Interviewer: The target is a bacterial protein, transcription regulator AsnC/Lrp ligand binding domain-containing protein, with the sequence: MIAFVLCKLVAGLEQKAIQQIKSVRGVKDVYLTFGGWDAVLVAESDTIDKLSGLIVREVRGIHGVQTTETLVTTNL

The starting nanobody, numbered sequentially along its chain, is: QVQLVESGGGLVQAGGSLRLSCAASGRTLSNFLVGWFRRAPGKEREFVATILVSSGNTFYTDSVKGRFTISRDHAKNTVSLQMNSLRPEDTAVYYCAAADLELGTPGSELFDYWGQGTRVTVSA

In silico complex, binder last:
Amino acid sequence: MIAFVLCKLVAGLEQKAIQQIKSVRGVKDVYLTFGGWDAVLVAESDTIDKLSGLIVREVRGIHGVQTTETLVTTNL
Amino acid sequence: QVQLVESGGGLVQAGGSLRLSCAASGRTLSNFLVGWFRRAPGKEREFVATILVSSGNTFYTDSVKGRFTISRDHAKNTVSLQMNSLRPEDTAVYYCAAADLELGTPGSELFDYWGQGTRVTVSA
């Protein structure tokens, strides 16, 4: 399954945070954004529970990541 | 607050092309993540492609890379999906979906807004 995770990043640490986010297992890509959020991560995992647990624990632990909001794909 | 309407579906032969359009009304998509999803008969809905409308950044599922192109039109407030080299396995109802990046989104739903879907049938 594919999920999108919105991130707010610490000013001045964006590039370092993005590089570390890209190294997290399950993160496929990271995009810088404009507006209320600073980046969008694309993540892939087997289940919603594994995705939320892995992304929340690993991504939130990265220096330069302030907050995250997870958008997860759902079945119709 | 925003309404999405898909169009451009139809019947096409394998190897053919279709262009889907997702028109938004109510609000501009300028700060939205917009995606295309599809559901084949008897299968779960699957992700196809997304575009971050503000930057134009795109992401595709592996099975459509090189064949499908997602794009935006700021003036028309639309997002389009150009589908080339279509295969019978691309047969599905295609849905446009949008996530508002200005507002916090509860973790229970990925996208807040969904279109009604447009049917694509690819004959062998």

Designer: All structures and effects on binding here are computed estimates, untested by experiment.

Interviewer: What do G104E and L110E in CDR3 do?

Designer: They are expected to help, and both enter the working design. Binder residue 110 leaves target Phe4, Val72 and Thr73 for Leu76, while residue 104 shifts from grazing target Glu69 to grazing Lys8. Hydrogen bonds appear from binder Asn31, Leu103 and Glu109 to target Phe34, Trp37 and Val72, respectively. The benefit may come from the loop settling differently.

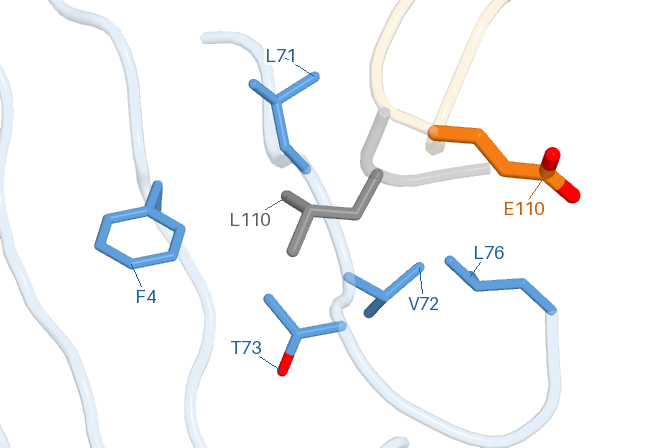
L110E is shown with the old side chain gray, the new one orange, and target Phe4, Val72, Thr73 and Leu76 blue. Throughout, dashed lines are the polar contacts of just the one model drawn; the text counts only contacts that most of the models share.

Interviewer: What about L33F in CDR1 with E104M?

Designer: That design is far inferior by the score and is dropped. Binder Leu33 rests against target Phe4, and Glu104 lies near target Lys8, but the variant cannot be placed reliably. Crowding by the larger ring or loss of the negative charge could be responsible.

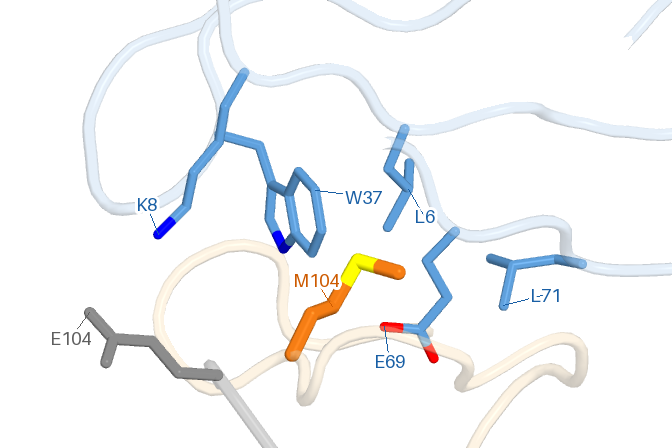
E104M is overlaid on the earlier pose near target Lys8, Trp37 and Glu69.

Interviewer: And L52N in CDR2?

Designer: It is expected to hurt greatly, so leucine stays. Binder Leu52 sits against target Thr33, and with asparagine no dependable pose emerges. The side chains are similar in size, which suggests this spot needs a nonpolar one.

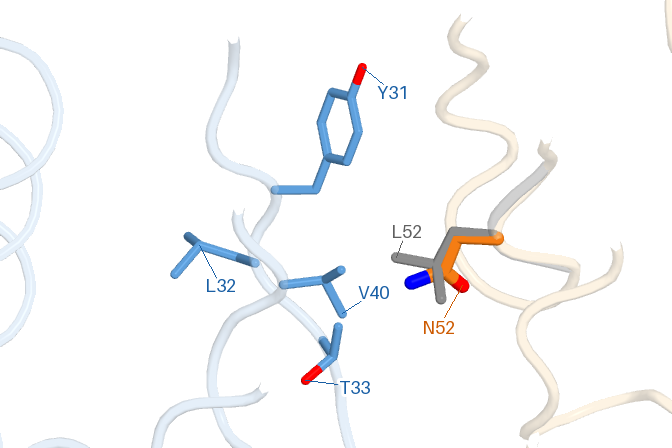
L52N is overlaid on the earlier pose beside target Tyr31, Thr33 and Val40.

Interviewer: How do E102D and L103T in CDR3 fare?

Designer: The pair is superior by the score and carries forward. Where binder Glu102 lies against target Gly35, the shorter Asp102 forms a backbone hydrogen bond with target Gly36. Binder residue 103 keeps its backbone bond to target Trp37. Binder Asn31 and Ser54 gain contact with target Phe34, and Asn31 bonds to target Thr33 as binder Leu52 leaves it. Smaller side chains may let the loops fit together better.

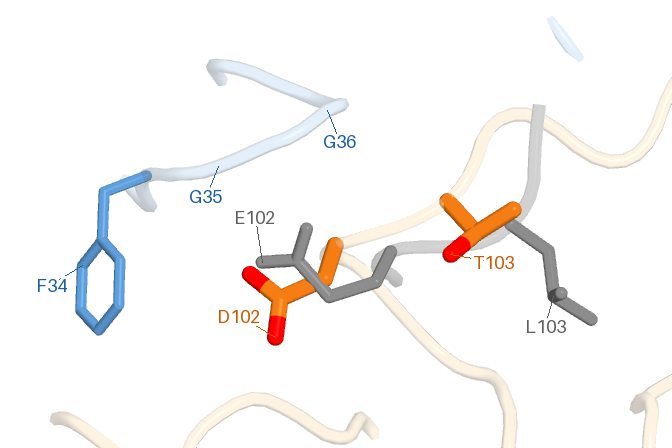
E102D and L103T appear with target Phe34, Gly35 and Gly36.

Interviewer: What happens with L101Q and F111P?

Designer: They are expected to hurt badly, and neither is kept. Binder Leu101 nestles among target Leu6, Thr33 and Val40 while its backbone bonds to Gly36 and Trp37. Binder Phe111 covers target Phe4 and Leu71. The variant has no trustworthy pose, plausibly because glutamine brings polarity to a greasy patch while proline removes an aromatic ring and constrains the backbone.

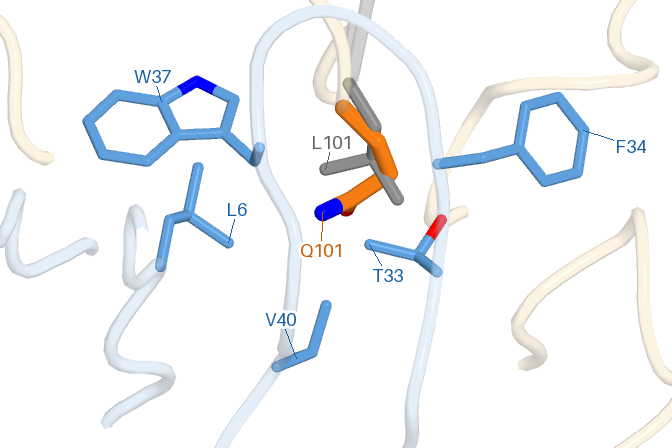
L101Q is overlaid on the earlier pose among target Leu6, Thr33 and Val40.

Interviewer: And P106I with G107T, also in CDR3?

Designer: The score is about level, so the working design stands. Binder Pro106 skims target Glu69, and isoleucine adds only glancing contact with target Leu6, Trp37 and Leu71. Binder residue 107 loses its backbone bond to target Glu69, and binder Glu104 comes off target Trp37. Gains and losses may cancel.

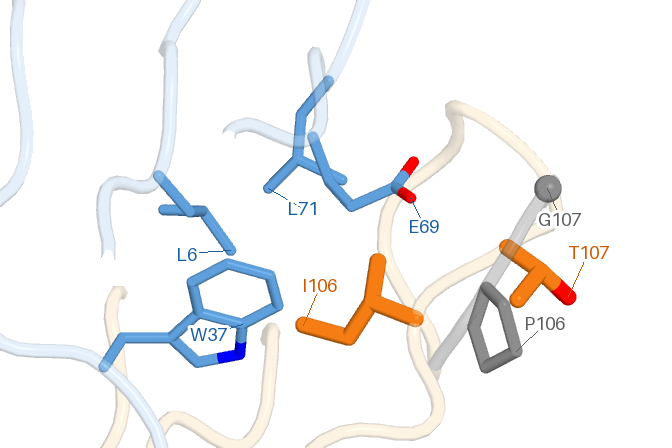
P106I and G107T appear near target Leu6, Trp37, Glu69 and Leu71, with the old binder overlaid on the new pose.

Interviewer: What comes of F59M in CDR2 with T103Y?

Designer: By the score it is far inferior, and both edits are discarded. Binder Phe59 spans target Ile2, Lys28 and Val42, and binder Thr103 bonds through its backbone to target Trp37. The variant's placement is uncertain. Losing a flat ring at 59 or adding bulk at 103 might each spoil the fit.

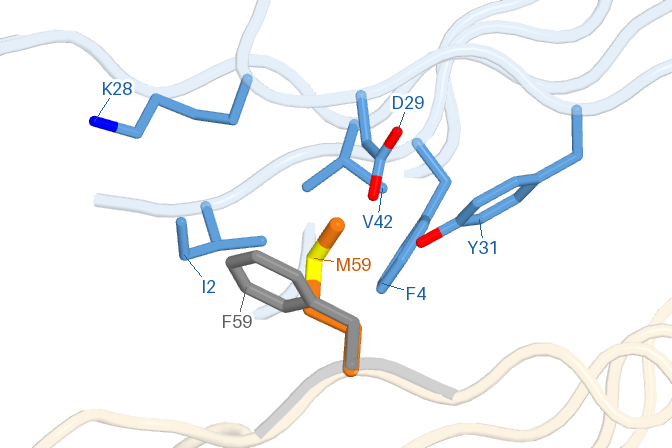
F59M is overlaid on the earlier pose by target Ile2, Lys28 and Val42.

Interviewer: How about L101F alone?

Designer: It is expected to hurt severely, so binder Leu101 remains. Leucine fits against target Leu6, Thr33 and Val40, whereas phenylalanine yields no reliable pose. Being hydrophobic is apparently not enough here, and the rigid ring is probably too large.

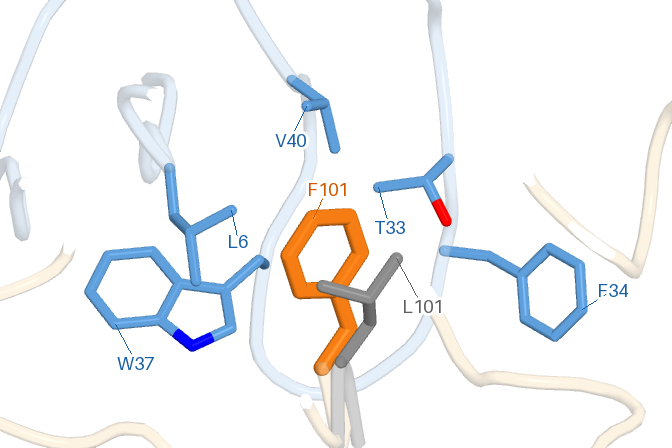
L101F is overlaid on the earlier pose among target Leu6, Thr33 and Val40.

Interviewer: What do N57Q in CDR2 and D100Y in CDR3 give?

Designer: A design far inferior by the score, which is set aside. Binder Asn57 leans on target Tyr31, and binder Asp100 just reaches target Trp37. Both replacements are larger and may crowd the interface, but without a credible pose the cause stays open.

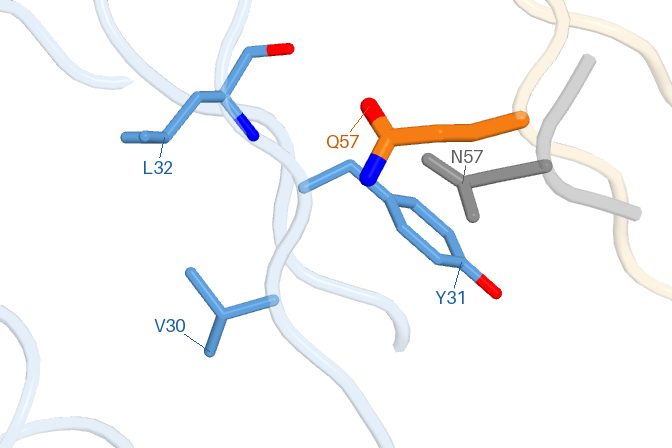
N57Q appears with target Val30, Tyr31 and Leu32.

Interviewer: And T50I in CDR2?

Designer: This edit is expected to help and joins the working design. Both side chains meet target Phe4, but isoleucine replaces a hydroxyl with hydrocarbon, which likely suits the aromatic ring better. The gain comes despite binder Asn31 losing its bond to target Thr33 and binder Phe47 leaving target Thr73.

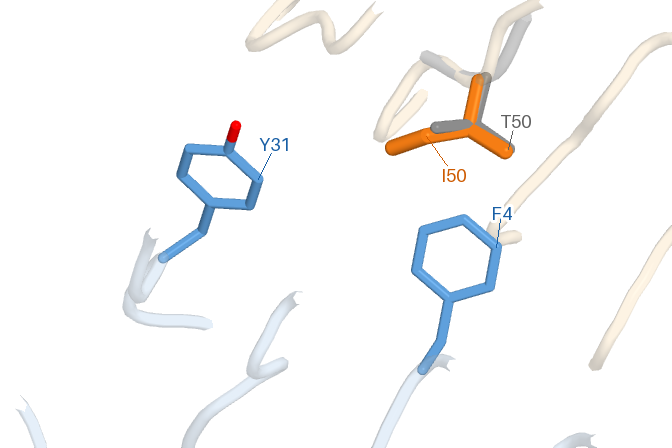
T50I appears with target Phe4 and Tyr31.

Interviewer: What about L52I with E104G?

Designer: Little change is expected, and neither is adopted. Binder Ile52 keeps leucine's contacts with target Tyr31 and Val40 and adds Thr33. Binder Gly104 gives up glutamate's contacts with target Lys8 and Gly36 and only brushes Trp37. The edits may offset each other, or both may matter little.

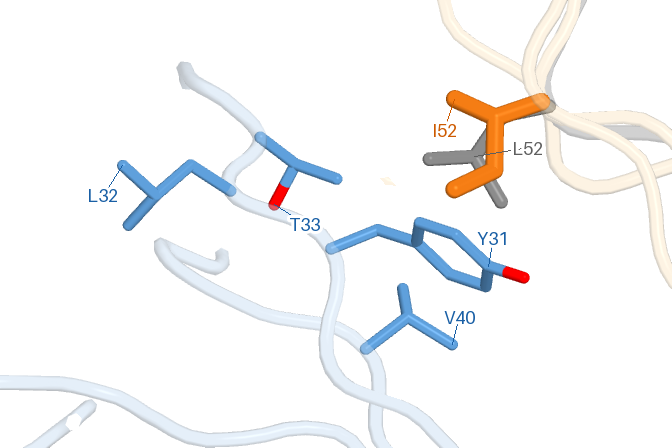
L52I appears with target Tyr31, Thr33 and Val40.

Interviewer: How do A99L and E109G in CDR3 compare?

Designer: Together they are superior by the score, and both are retained. Binder Ala99 scarcely reaches target Leu71, whereas leucine lies against both Leu71 and Leu6, although binder Leu101 loses the latter contact. Binder residue 109 keeps its backbone hydrogen bond with target Val72, which needs no side chain. Fuller hydrophobic coverage is a plausible reason, but neither edit is isolated.

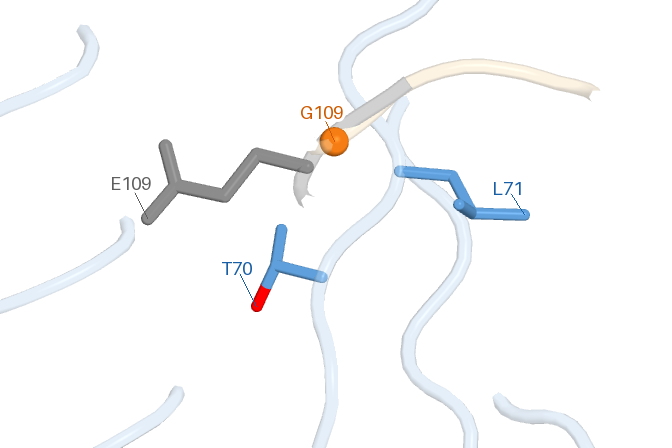
E109G appears with target Thr70 and Leu71.

Interviewer: And F59L with L99I?

Designer: They are expected to hurt a great deal and are left out. Binder residue 59 keeps target Val42 but loses Lys28, and binder residue 99 keeps target Leu71 but loses Leu6. Binder Asn31 and Ser54 also stop resting on target Phe34. Both replacements are still hydrophobic, so reach and shape seem to matter.

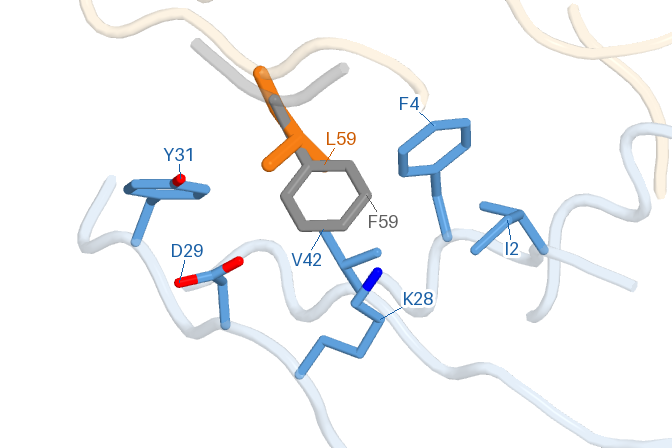
F59L appears with target Ile2, Lys28 and Val42.

Interviewer: What follows from N57V and G109F?

Designer: The result is far inferior by the score, so the working design holds. Binder residue 57 still meets target Tyr31, but binder Phe109 loses the backbone bond to target Val72 and merely grazes that strand. Binder Leu101 loses its bond to target Trp37 and contact with Val40, and binder Asn31 slips off target Phe34. The bulky ring may displace CDR3, though valine could contribute.

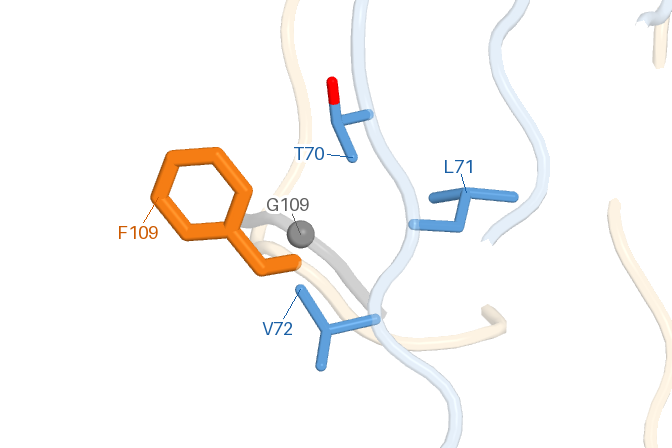
G109F appears with target Thr70, Leu71 and Val72.

Interviewer: What does P106L do alone?

Designer: It is roughly even by the score, and proline stays. Where proline only skims target Glu69, leucine contacts target Leu6, Glu69 and Leu71 and bonds to Glu69 through its backbone. Yet binder Leu99 loses those same target leucines, suggesting competition for one patch. Binder Leu101 regains target Leu6, and binder Glu104 trades packing against target Lys8 for a backbone bond.

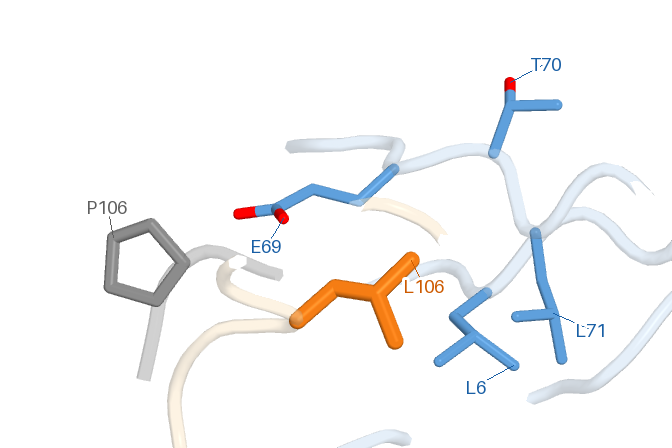
P106L appears with target Leu6, Glu69 and Leu71.

Interviewer: And L52I with D102S?

Designer: This pair is expected to hurt and is not kept. Binder Ile52 adds target Val40, and binder Ser102 makes a backbone bond with target Gly36, which aspartate now only brushes. However, binder Glu104 loses its salt bridge to target Lys8, and binder Asn31 and Ser54 lose their packing against target Phe34. Those losses may outweigh the new contacts.

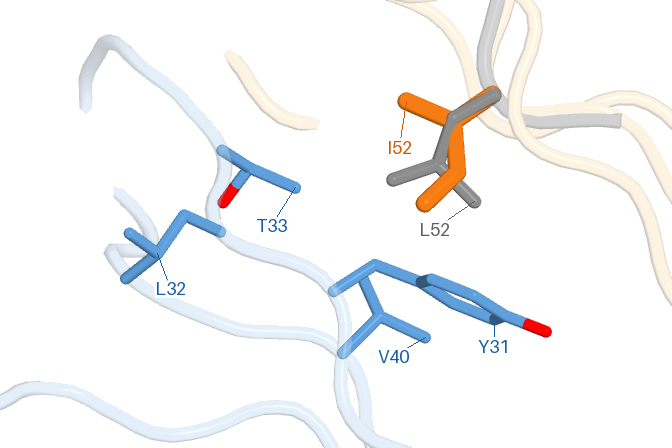
L52I is shown beside target Tyr31, Thr33 and Val40.

Interviewer: What about N57G with D102S?

Designer: By the score it is far inferior, so neither carries forward. Binder Ser102 again bonds to target Gly36, but binder Gly57 has no side chain to lay against target Tyr31. The backbone bond between binder Gly109 and target Val72 also disappears. Added contacts with target Ile2, Leu6 and Thr73 apparently cannot compensate.

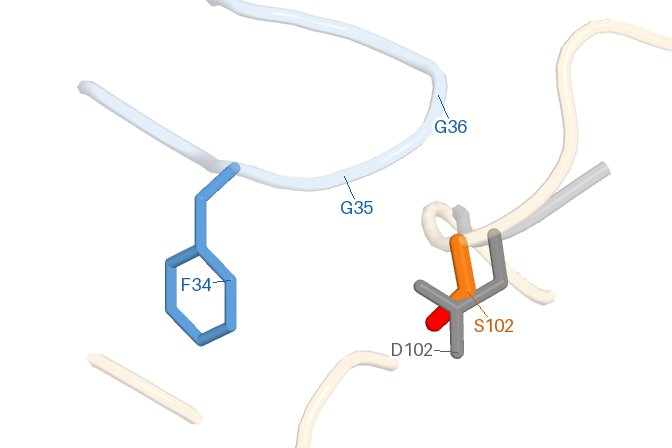
D102S appears with target Phe34, Gly35 and Gly36.

Interviewer: Which design is best overall?

Designer: The one carrying T50I, A99L, E102D, L103T, G104E, E109G and L110E. It is far superior to the start by the score, and its interface is predicted with confidence. Its sequence is: QVQLVESGGGLVQAGGSLRLSCAASGRTLSNFLVGWFRRAPGKEREFVAIILVSSGNTFYTDSVKGRFTISRDHAKNTVSLQMNSLRPEDTAVYYCAALDLDTETPGSGEFDYWGQGTRVTVSA

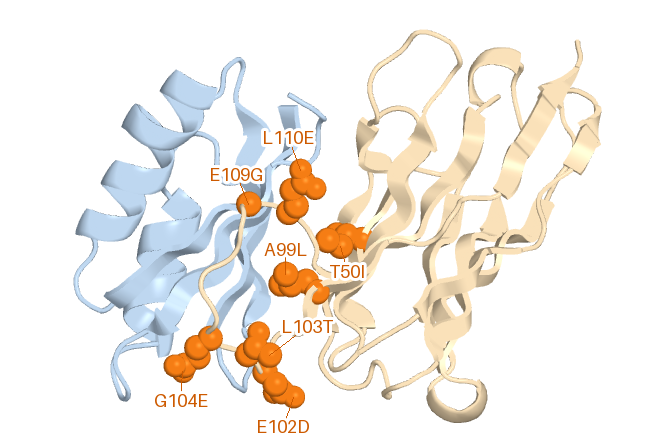
The whole complex shows the target in pale blue and the binder in pale orange, with side chains that differ from the start as orange spheres.

Interviewer: What does this target want from a binder?

Designer: The predictions favor closely fitted hydrophobic side chains over its strands. Binder Phe47, Ile50 and Phe111 gather on target Phe4, binder Leu99 covers target Leu6 and Leu71, and binder Phe59 reaches target Lys28 and Val42. Leucines at binder positions 52 and 101 meet target Thr33, while binder Asn57 rests on target Tyr31.

Around that core, they favor CDR3 backbone hydrogen bonds to target Gly36, Trp37, Glu69 and Val72, with compact residues at binder positions 102, 103 and 109. Binder Glu104 pairs with target Lys8, though it may be dispensable. They argue against a polar residue at binder position 52 or a ring at 101 and, less certainly because those edits come paired, against shortening the reach of 59 or 99, replacing Asn57, or putting a ring at 109.